A tryptophan on a β-strand lies at the heart of this site on a PilZ domain-containing protein from Hoeflea. Around it, the strands offer prolines and aliphatic side chains, while loops supply an asparagine, a serine and an aspartate. The binder is a nanobody of 120 residues.

Target sequence: MQPKKHALTQLGENRSPNRVYARRDTNCPVIVHVRKRNAEERIAVPSWMVNICEDGCLITSDYLPYKVEDVYIIIPGFGSKVHGLVKNQGKFTLNIKFSTLLPADIVDKVARIKTIAKT

Starting nanobody: EVQLVESGGGLVQPGGSLTLSCAASGFTSSIVLMAWYRQAPGKKRELVAGVLRRGRTRYMDSVKGRFTISRDNAKNSVYLQMNSLRAEDTAVYYCAAWTAVNPAGFKAYWGQGTLVTVSS

Modelled complex:
Amino acid sequence: MQPKKHALTQLGENRSPNRVYARRDTNCPVIVHVRKRNAEERIAVPSWMVNICEDGCLITSDYLPYKVEDVYIIIPGFGSKVHGLVKNQGKFTLNIKFSTLLPADIVDKVARIKTIAKT
Amino acid sequence: EVQLVESGGGLVQPGGSLTLSCAASGFTSSIVLMAWYRQAPGKKRELVAGVLRRGRTRYMDSVKGRFTISRDNAKNSVYLQMNSLRAEDTAVYYCAAWTAVNPAGFKAYWGQGTLVTVSS
Repeated sequence: MQPKKHALTQLGENRSPNRVYARRDTNCPVIVHVRKRNAEERIAVPSWMVNICEDGCLITSDYLPYKVEDVYIIIPGFGSKVHGLVKNQGKFTLNIKFSTLLPADIVDKVARIKTIAKT
Repeated sequence: EVQLVESGGGLVQPGGSLTLSCAASGFTSSIVLMAWYRQAPGKKRELVAGVLRRGRTRYMDSVKGRFTISRDNAKNSVYLQMNSLRAEDTAVYYCAAWTAVNPAGFKAYWGQGTLVTVSS
């Protein structure tokens, strides 16, 4: 099965042991609505998206609460929020696995957000 | 009325320095992100540097180590120190500010731009 059969690609084409999809660098600003473990409320955290692929992204921010469990990510120009689970958390970083795969064309559009049209 | 007013652009030789300034006024919502973008002729506007309210920055790769963004939240102002300027840095530089829009989204505001020309 060739690489687009992502469910069957166990070799990690991009040199990551468990990563099926190649990450694209981006400079997309986002708002991340974080939920701490065992909490009901969410806190809006302005952030940068550092990279993205179909099943996840890396987020950096200047403040993160302790033990973030899941997030909704708001991407400029995108009509829906994106849900994900926190796989790893650093002091200023969240590695997110999306709850639902994003279409490749959407990932490509987000990855090309190094420019924003004048509004 | 919301305004973003840039200043500090001009003509400079390669290797020189400039400081761009941008003052924001008229905002009723908190500015969550301030940034500098640039646009060279025939190219799309691209992020040069941005800074979050508490100071976390992001730079495009070609300016890292040469440019420094900073922000004064009390004055709603953002600054770009540009050192070791190169011909490829020639562009119109735009100040941008984002506010969060409930329940989901951003609203971006733009200045008129200030021209930076790097020429020997």

All structures and shifts in binding described here are computed, not measured. Residues are numbered sequentially along each chain, without an antibody numbering scheme. Each mutant is built on the running best, the nanobody ranked highest so far.

The first mutant carries p.Arg56Glu in CDR2. Binder Arg56 lies against target Thr60, Ser61, Asp62 and Phe92 and hydrogen-bonds to the Ser61 backbone. When this change is introduced, predicted binding declines, and the starting design stays. No reliable pose emerges, but a negative charge is plausibly unwelcome beside target Asp62.

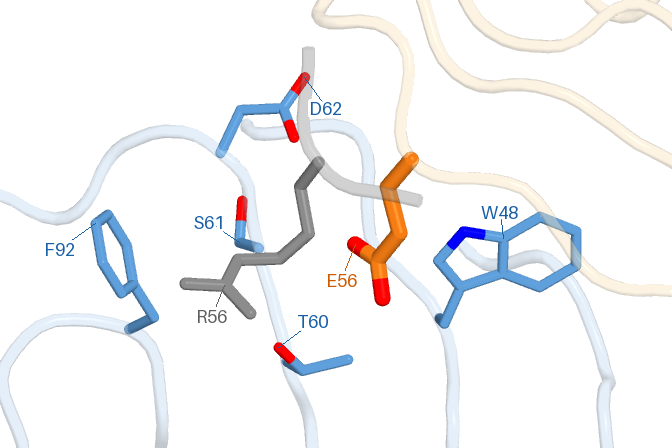
The change p.Arg56Glu, with the old side chain gray, the new one orange, and target Trp48, Thr60, Ser61, Asp62 and Phe92 blue. In every panel, a dashed line is a polar contact in that particular model; a bond that most other predictions lack is treated as absent in the text.

The next mutant combines p.Arg54Trp and p.Arg56Asn. Both arginines touch target Asp62; binder Arg54 also hydrogen-bonds to it through the backbone and meets target Tyr63. Relative to the running best, the pair makes the modelled interaction weaker and is dropped. The pose is uncertain. Removing positive charge near the aspartate may matter, though neither change can be blamed alone.

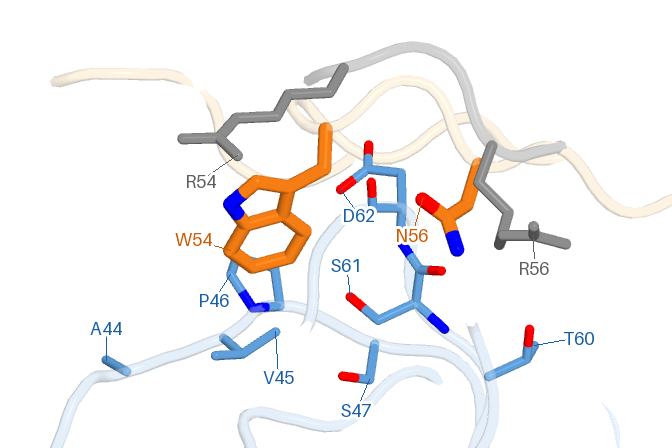
The changes p.Arg54Trp and p.Arg56Asn, overlaid on the earlier pose near target Pro46, Ser61 and Asp62.

In p.Arg58Leu, the arginine being replaced hydrogen-bonds to target Asn27 and rests on Trp48 and Val50. Predicted affinity decreases, so arginine stays. The mutant cannot be placed with confidence; leucine could offer nonpolar contact, but its inability to make the hydrogen bond is a likely cost.

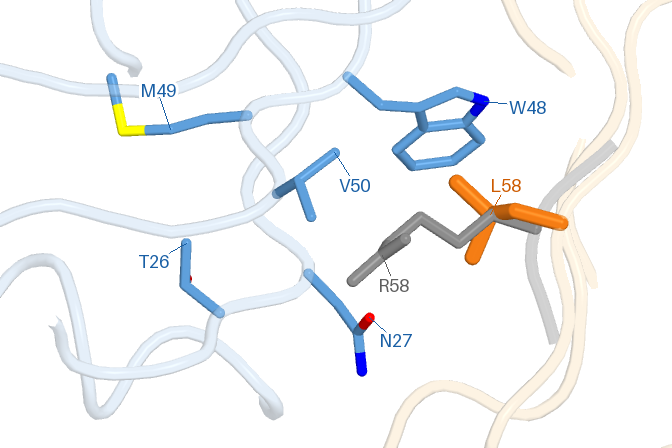
The change p.Arg58Leu, overlaid on the earlier pose beside target Asn27, Trp48 and Val50.

With p.Arg56Trp, a large aromatic replaces the arginine facing target Thr60, Ser61, Asp62 and Phe92. When it enters the running best, computed binding declines, and it is discarded. The new contacts are unresolved, but bulk apparently cannot substitute for a flexible, positive side chain.

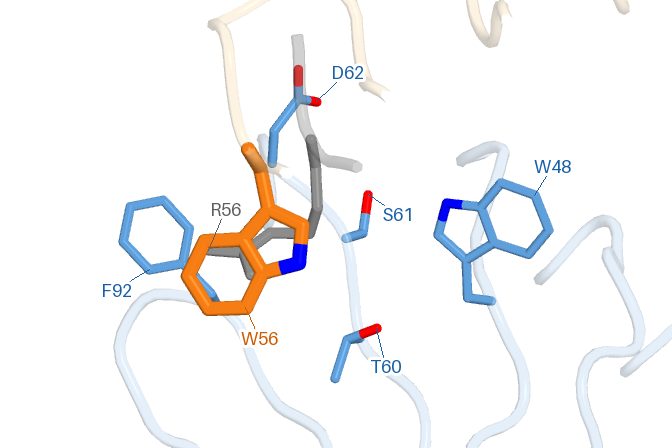
The change p.Arg56Trp beside target Trp48, Ser61, Asp62 and Phe92.

Another mutant pairs p.Val32Leu in CDR1 with p.Phe106Met in CDR3. Binder Val32 touches target Pro46, while binder Phe106 covers target Pro29, Val30, Ile31 and Pro76. Together the changes make the predicted interaction stronger, and both are carried forward. Each position keeps its partners, with Leu32 adding target Ile31 and Met106 adding target Ile74, which binder Ala104 no longer touches. A closer fit to this hydrophobic patch may explain the gain, though the contributions cannot be separated.

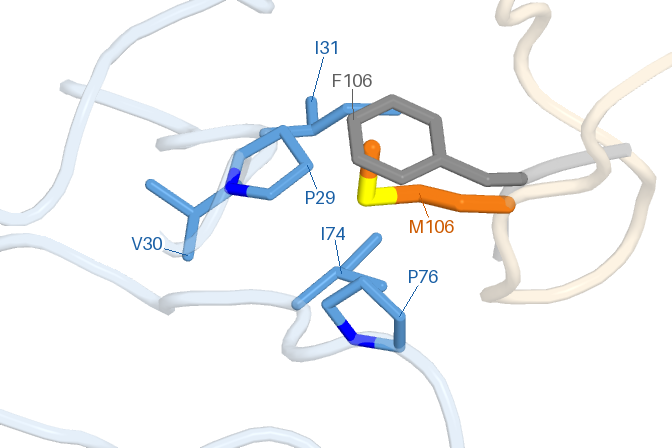
The change p.Phe106Met among target Pro29, Val30, Ile31, Ile74 and Pro76.

The change p.Met106Leu replaces the methionine now spanning that patch. Predicted affinity decreases relative to the running best, so methionine remains. Leucine holds target Pro29, Val30 and Ile31 but misses Ile74 and Pro76. Binder Leu52 also loses target Pro46, and binder Trp98 loses target Pro76. The shorter, branched side chain probably follows this surface less well.

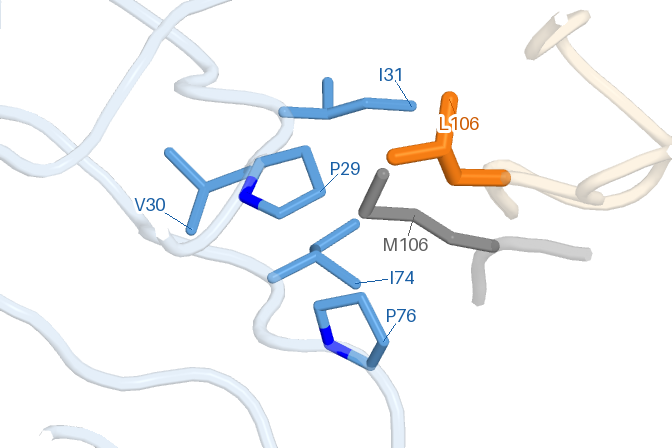
The change p.Met106Leu among target Pro29, Val30, Ile31, Ile74 and Pro76.

Next comes p.Arg56Tyr. Binder Arg56 retains its earlier partners and now has a backbone hydrogen bond to target Trp48. When tyrosine is introduced, modelled binding declines, and the mutant is set aside without a dependable pose. Every replacement tried here lacks arginine's positive guanidinium group, which likely suits the target's Ser61 backbone and Asp62.

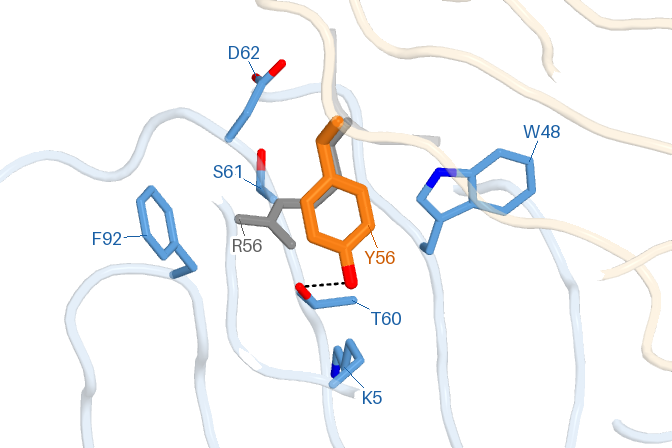
The change p.Arg56Tyr beside target Trp48, Ser61, Asp62 and Phe92.

The change p.Leu52Lys alters a CDR2 leucine nestled against target Pro46, Ser47, Trp48, Ser61 and Asp62. It makes the predicted interaction much weaker and is rejected. No trustworthy arrangement is found, but burying a charge against proline and tryptophan could cost more than the nearby aspartate repays.

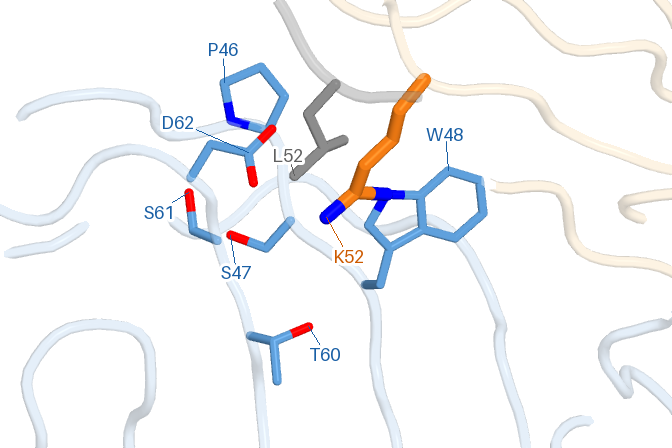
The change p.Leu52Lys against target Pro46, Ser47, Trp48 and Asp62.

In p.Arg58Phe, the outgoing arginine hydrogen-bonds to target Asn27 and the Thr26 backbone while lying on Trp48 and Val50. Computed affinity decreases sharply, and the running best stands. The pose is again uncertain. Phenylalanine, like leucine, has no side-chain donor, which suggests that this position needs polar bonding as well as packing.

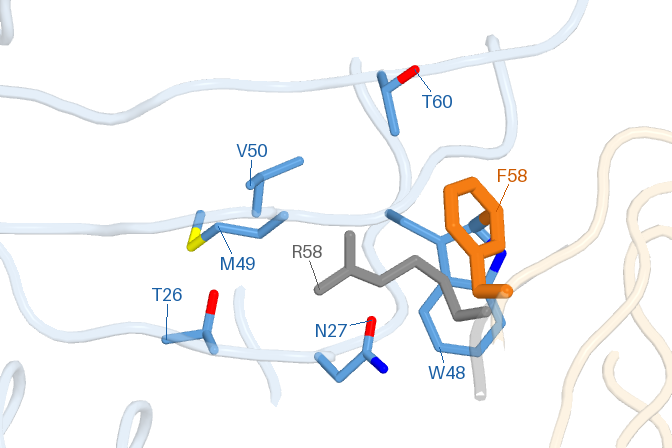
The change p.Arg58Phe beside target Thr26, Asn27, Trp48 and Val50.

A double mutant joins p.Leu52Val and p.Gly55Arg. Binder Leu52 sits on the surface around target Trp48, and the backbone of binder Gly55 hydrogen-bonds to target Asp62. When both changes are introduced, predicted binding declines steeply, and neither is kept. With no secure pose, the cause remains open: valine may underfill the space, arginine may strain a turn suited to glycine, or both.

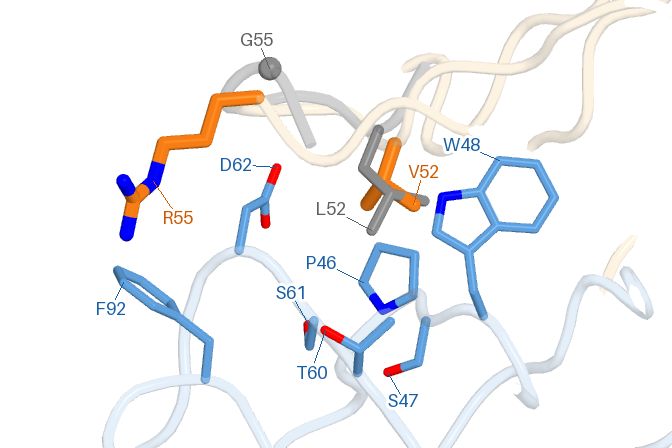
The changes p.Leu52Val and p.Gly55Arg, overlaid on the earlier pose near target Pro46, Trp48 and Asp62.

The change p.Ala108Tyr enlarges a CDR3 residue that only grazes target Thr119. It makes the modelled interaction much stronger and joins the running best. Tyrosine lies against target Ile116 and Thr119, probably filling space that alanine leaves empty. Elsewhere, binder Trp98 gains target Ile31, binder Ala104 gains target Tyr72, and the binder's Pro103 backbone hydrogen-bonds to target His33. Binder Leu47 loses target Asn27 and Trp48, and binder Arg58 loses its bond to target Thr26, so a wider resettling may contribute.

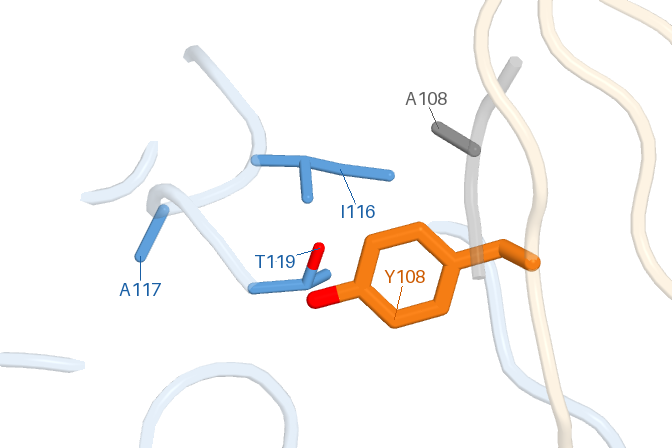
The change p.Ala108Tyr beside target Ile116, Ala117 and Thr119.

In CDR1, p.Leu33Ile replaces a leucine touching target Pro29 and Trp48. Predicted affinity increases, and the change is retained. Isoleucine keeps Pro29 and trades Trp48 for target Val30 and Pro46. Binder Arg56 now rests on Trp48 and binder Leu47 regains target Asn27, although binder Arg45 approaches the like charge of target Lys118. Branching nearer the backbone may fit these strands better.

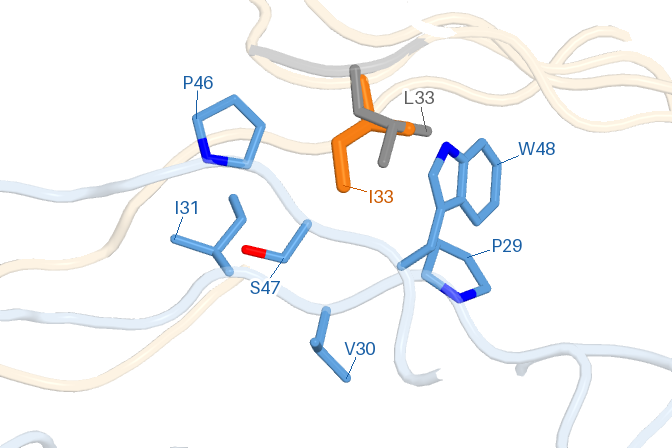
The change p.Leu33Ile among target Pro29, Val30, Pro46 and Trp48.

The change p.Lys107Gln removes a charge from a CDR3 residue with no lasting target contact. When it is introduced, computed binding holds about steady, and the running best keeps lysine. Glutamine finds no stable partner either, which probably explains the indifference. Binder Arg56 gains a backbone hydrogen bond to target Trp48, while binder Tyr37 loses target Thr115.

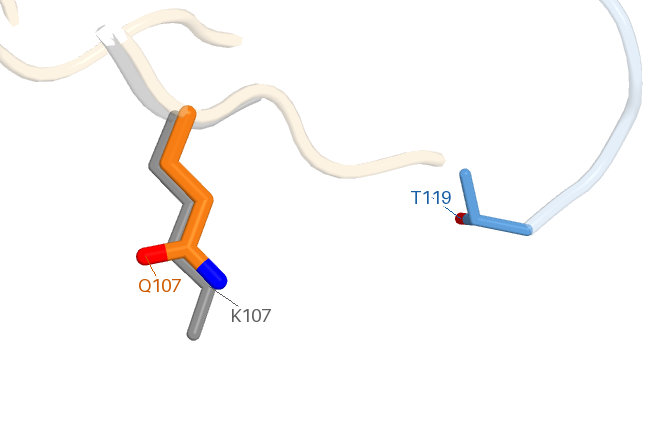
The change p.Lys107Gln, shown with target Thr119.

The following mutant carries p.Arg54His and p.Ala100Thr. Binder Arg54 contacts target Asp62 and Tyr63, and binder Ala100 touches target Ile31. The pair makes the predicted interaction much weaker and is dropped. Histidine preserves the backbone bond and packing with Asp62 but loses Tyr63; threonine leaves Ile31 and merely brushes target His33 and Ala44. Binder Tyr37 and Arg45 also lose target Thr115, and Arg45 moves away from target Lys118. Poorer packing at either changed position could be responsible.

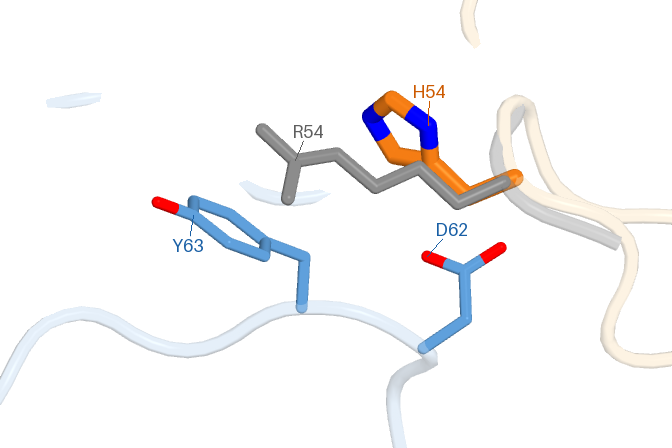
The change p.Arg54His beside target Asp62 and Tyr63.

With p.Leu32Ala, a methyl group replaces the side chain lying on target Ile31 and Pro46. Expected affinity decreases, so leucine stays. Alanine touches the same residues, and the contacts alone do not explain the result; it may simply bury less nonpolar surface.

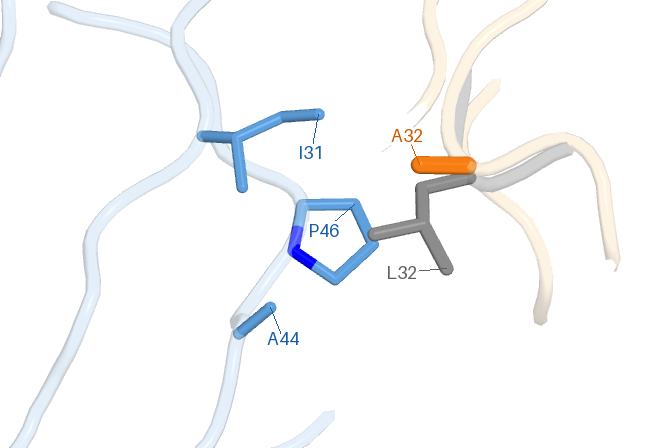
The change p.Leu32Ala near target Ile31, Ala44 and Pro46.

The change p.Met106Leu returns in the present background, where methionine touches target Val30 and Ile31. When it is introduced, predicted binding declines sharply, and methionine is kept. Leucine contacts target Ile31 and Ile74 but not Val30. Binder Pro103, Ala104 and Arg45 lose target His33, Tyr72 and Thr115, respectively. Since leucine reaches Ile74 here, length alone cannot explain both results; its branched shape may unsettle neighbouring contacts.

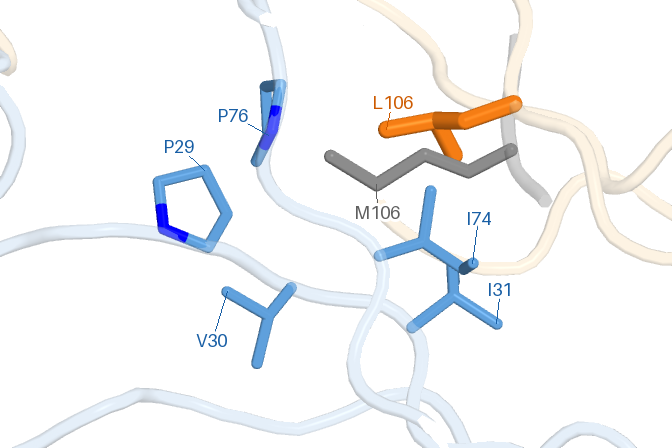
The change p.Met106Leu in this background, with target Pro29, Val30, Ile31, Ile74 and Pro76.

In CDR3, p.Trp98Leu replaces a tryptophan that touches target Pro29 and Ile116. Relative to the running best, it makes the modelled interaction stronger and is adopted. Leucine keeps only Pro29, binder Trp110 also loses Ile116, and binder Arg56 gains a backbone hydrogen bond to target Trp48. These contacts do not readily explain the gain, although a smaller side chain might ease crowding.

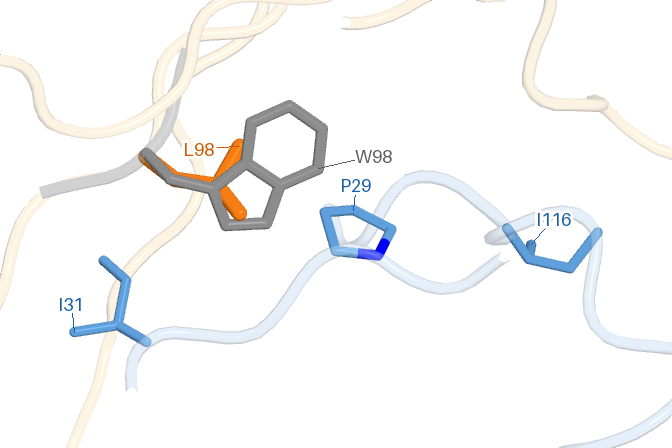
The change p.Trp98Leu near target Pro29, Ile31 and Ile116.

The best design overall carries p.Val32Leu, p.Leu33Ile, p.Trp98Leu, p.Phe106Met and p.Ala108Tyr. It is predicted to bind far better than the start, and its interface is modelled with confidence.

Final nanobody: EVQLVESGGGLVQPGGSLTLSCAASGFTSSILIMAWYRQAPGKKRELVAGVLRRGRTRYMDSVKGRFTISRDNAKNSVYLQMNSLRAEDTAVYYCAALTAVNPAGMKYYWGQGTLVTVSS

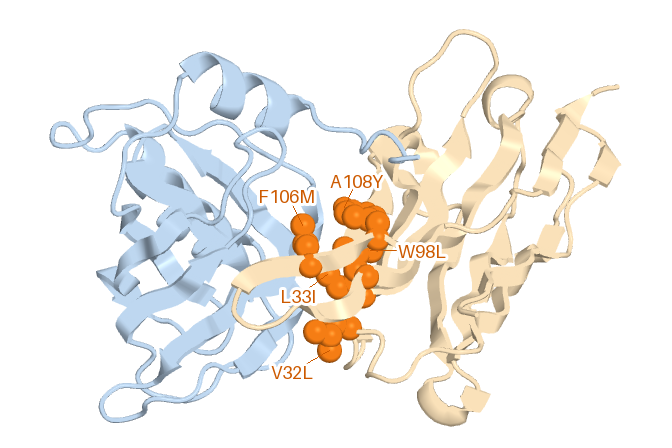
The whole final complex, with the target pale blue, the binder pale orange and side chains that differ from the start as orange spheres.

The predictions favor a binder whose CDR2 combines packing with polar bonds. Binder Leu52 supplies a nonpolar side chain against target Pro46 and Trp48. Binder Arg56 engages the target loop at Ser61 and Asp62, and binder Arg58 hydrogen-bonds to target Thr26 and Asn27. The backbones of binder Arg54 and Gly55 also hold Asp62, though these positions are changed only alongside others.

Over the target's hydrophobic strands, the predictions favor shape over sheer size: leucine at binder positions 32 and 98, isoleucine at 33 and flexible methionine at 106. Tyrosine is strongly preferred to alanine at 108, although its contacts with the target's tail are not evident in the final model. The changes to avoid, on these predictions, are acidic or aromatic residues at 56, nonpolar ones at 58, lysine at 52, alanine at 32 and leucine at 106.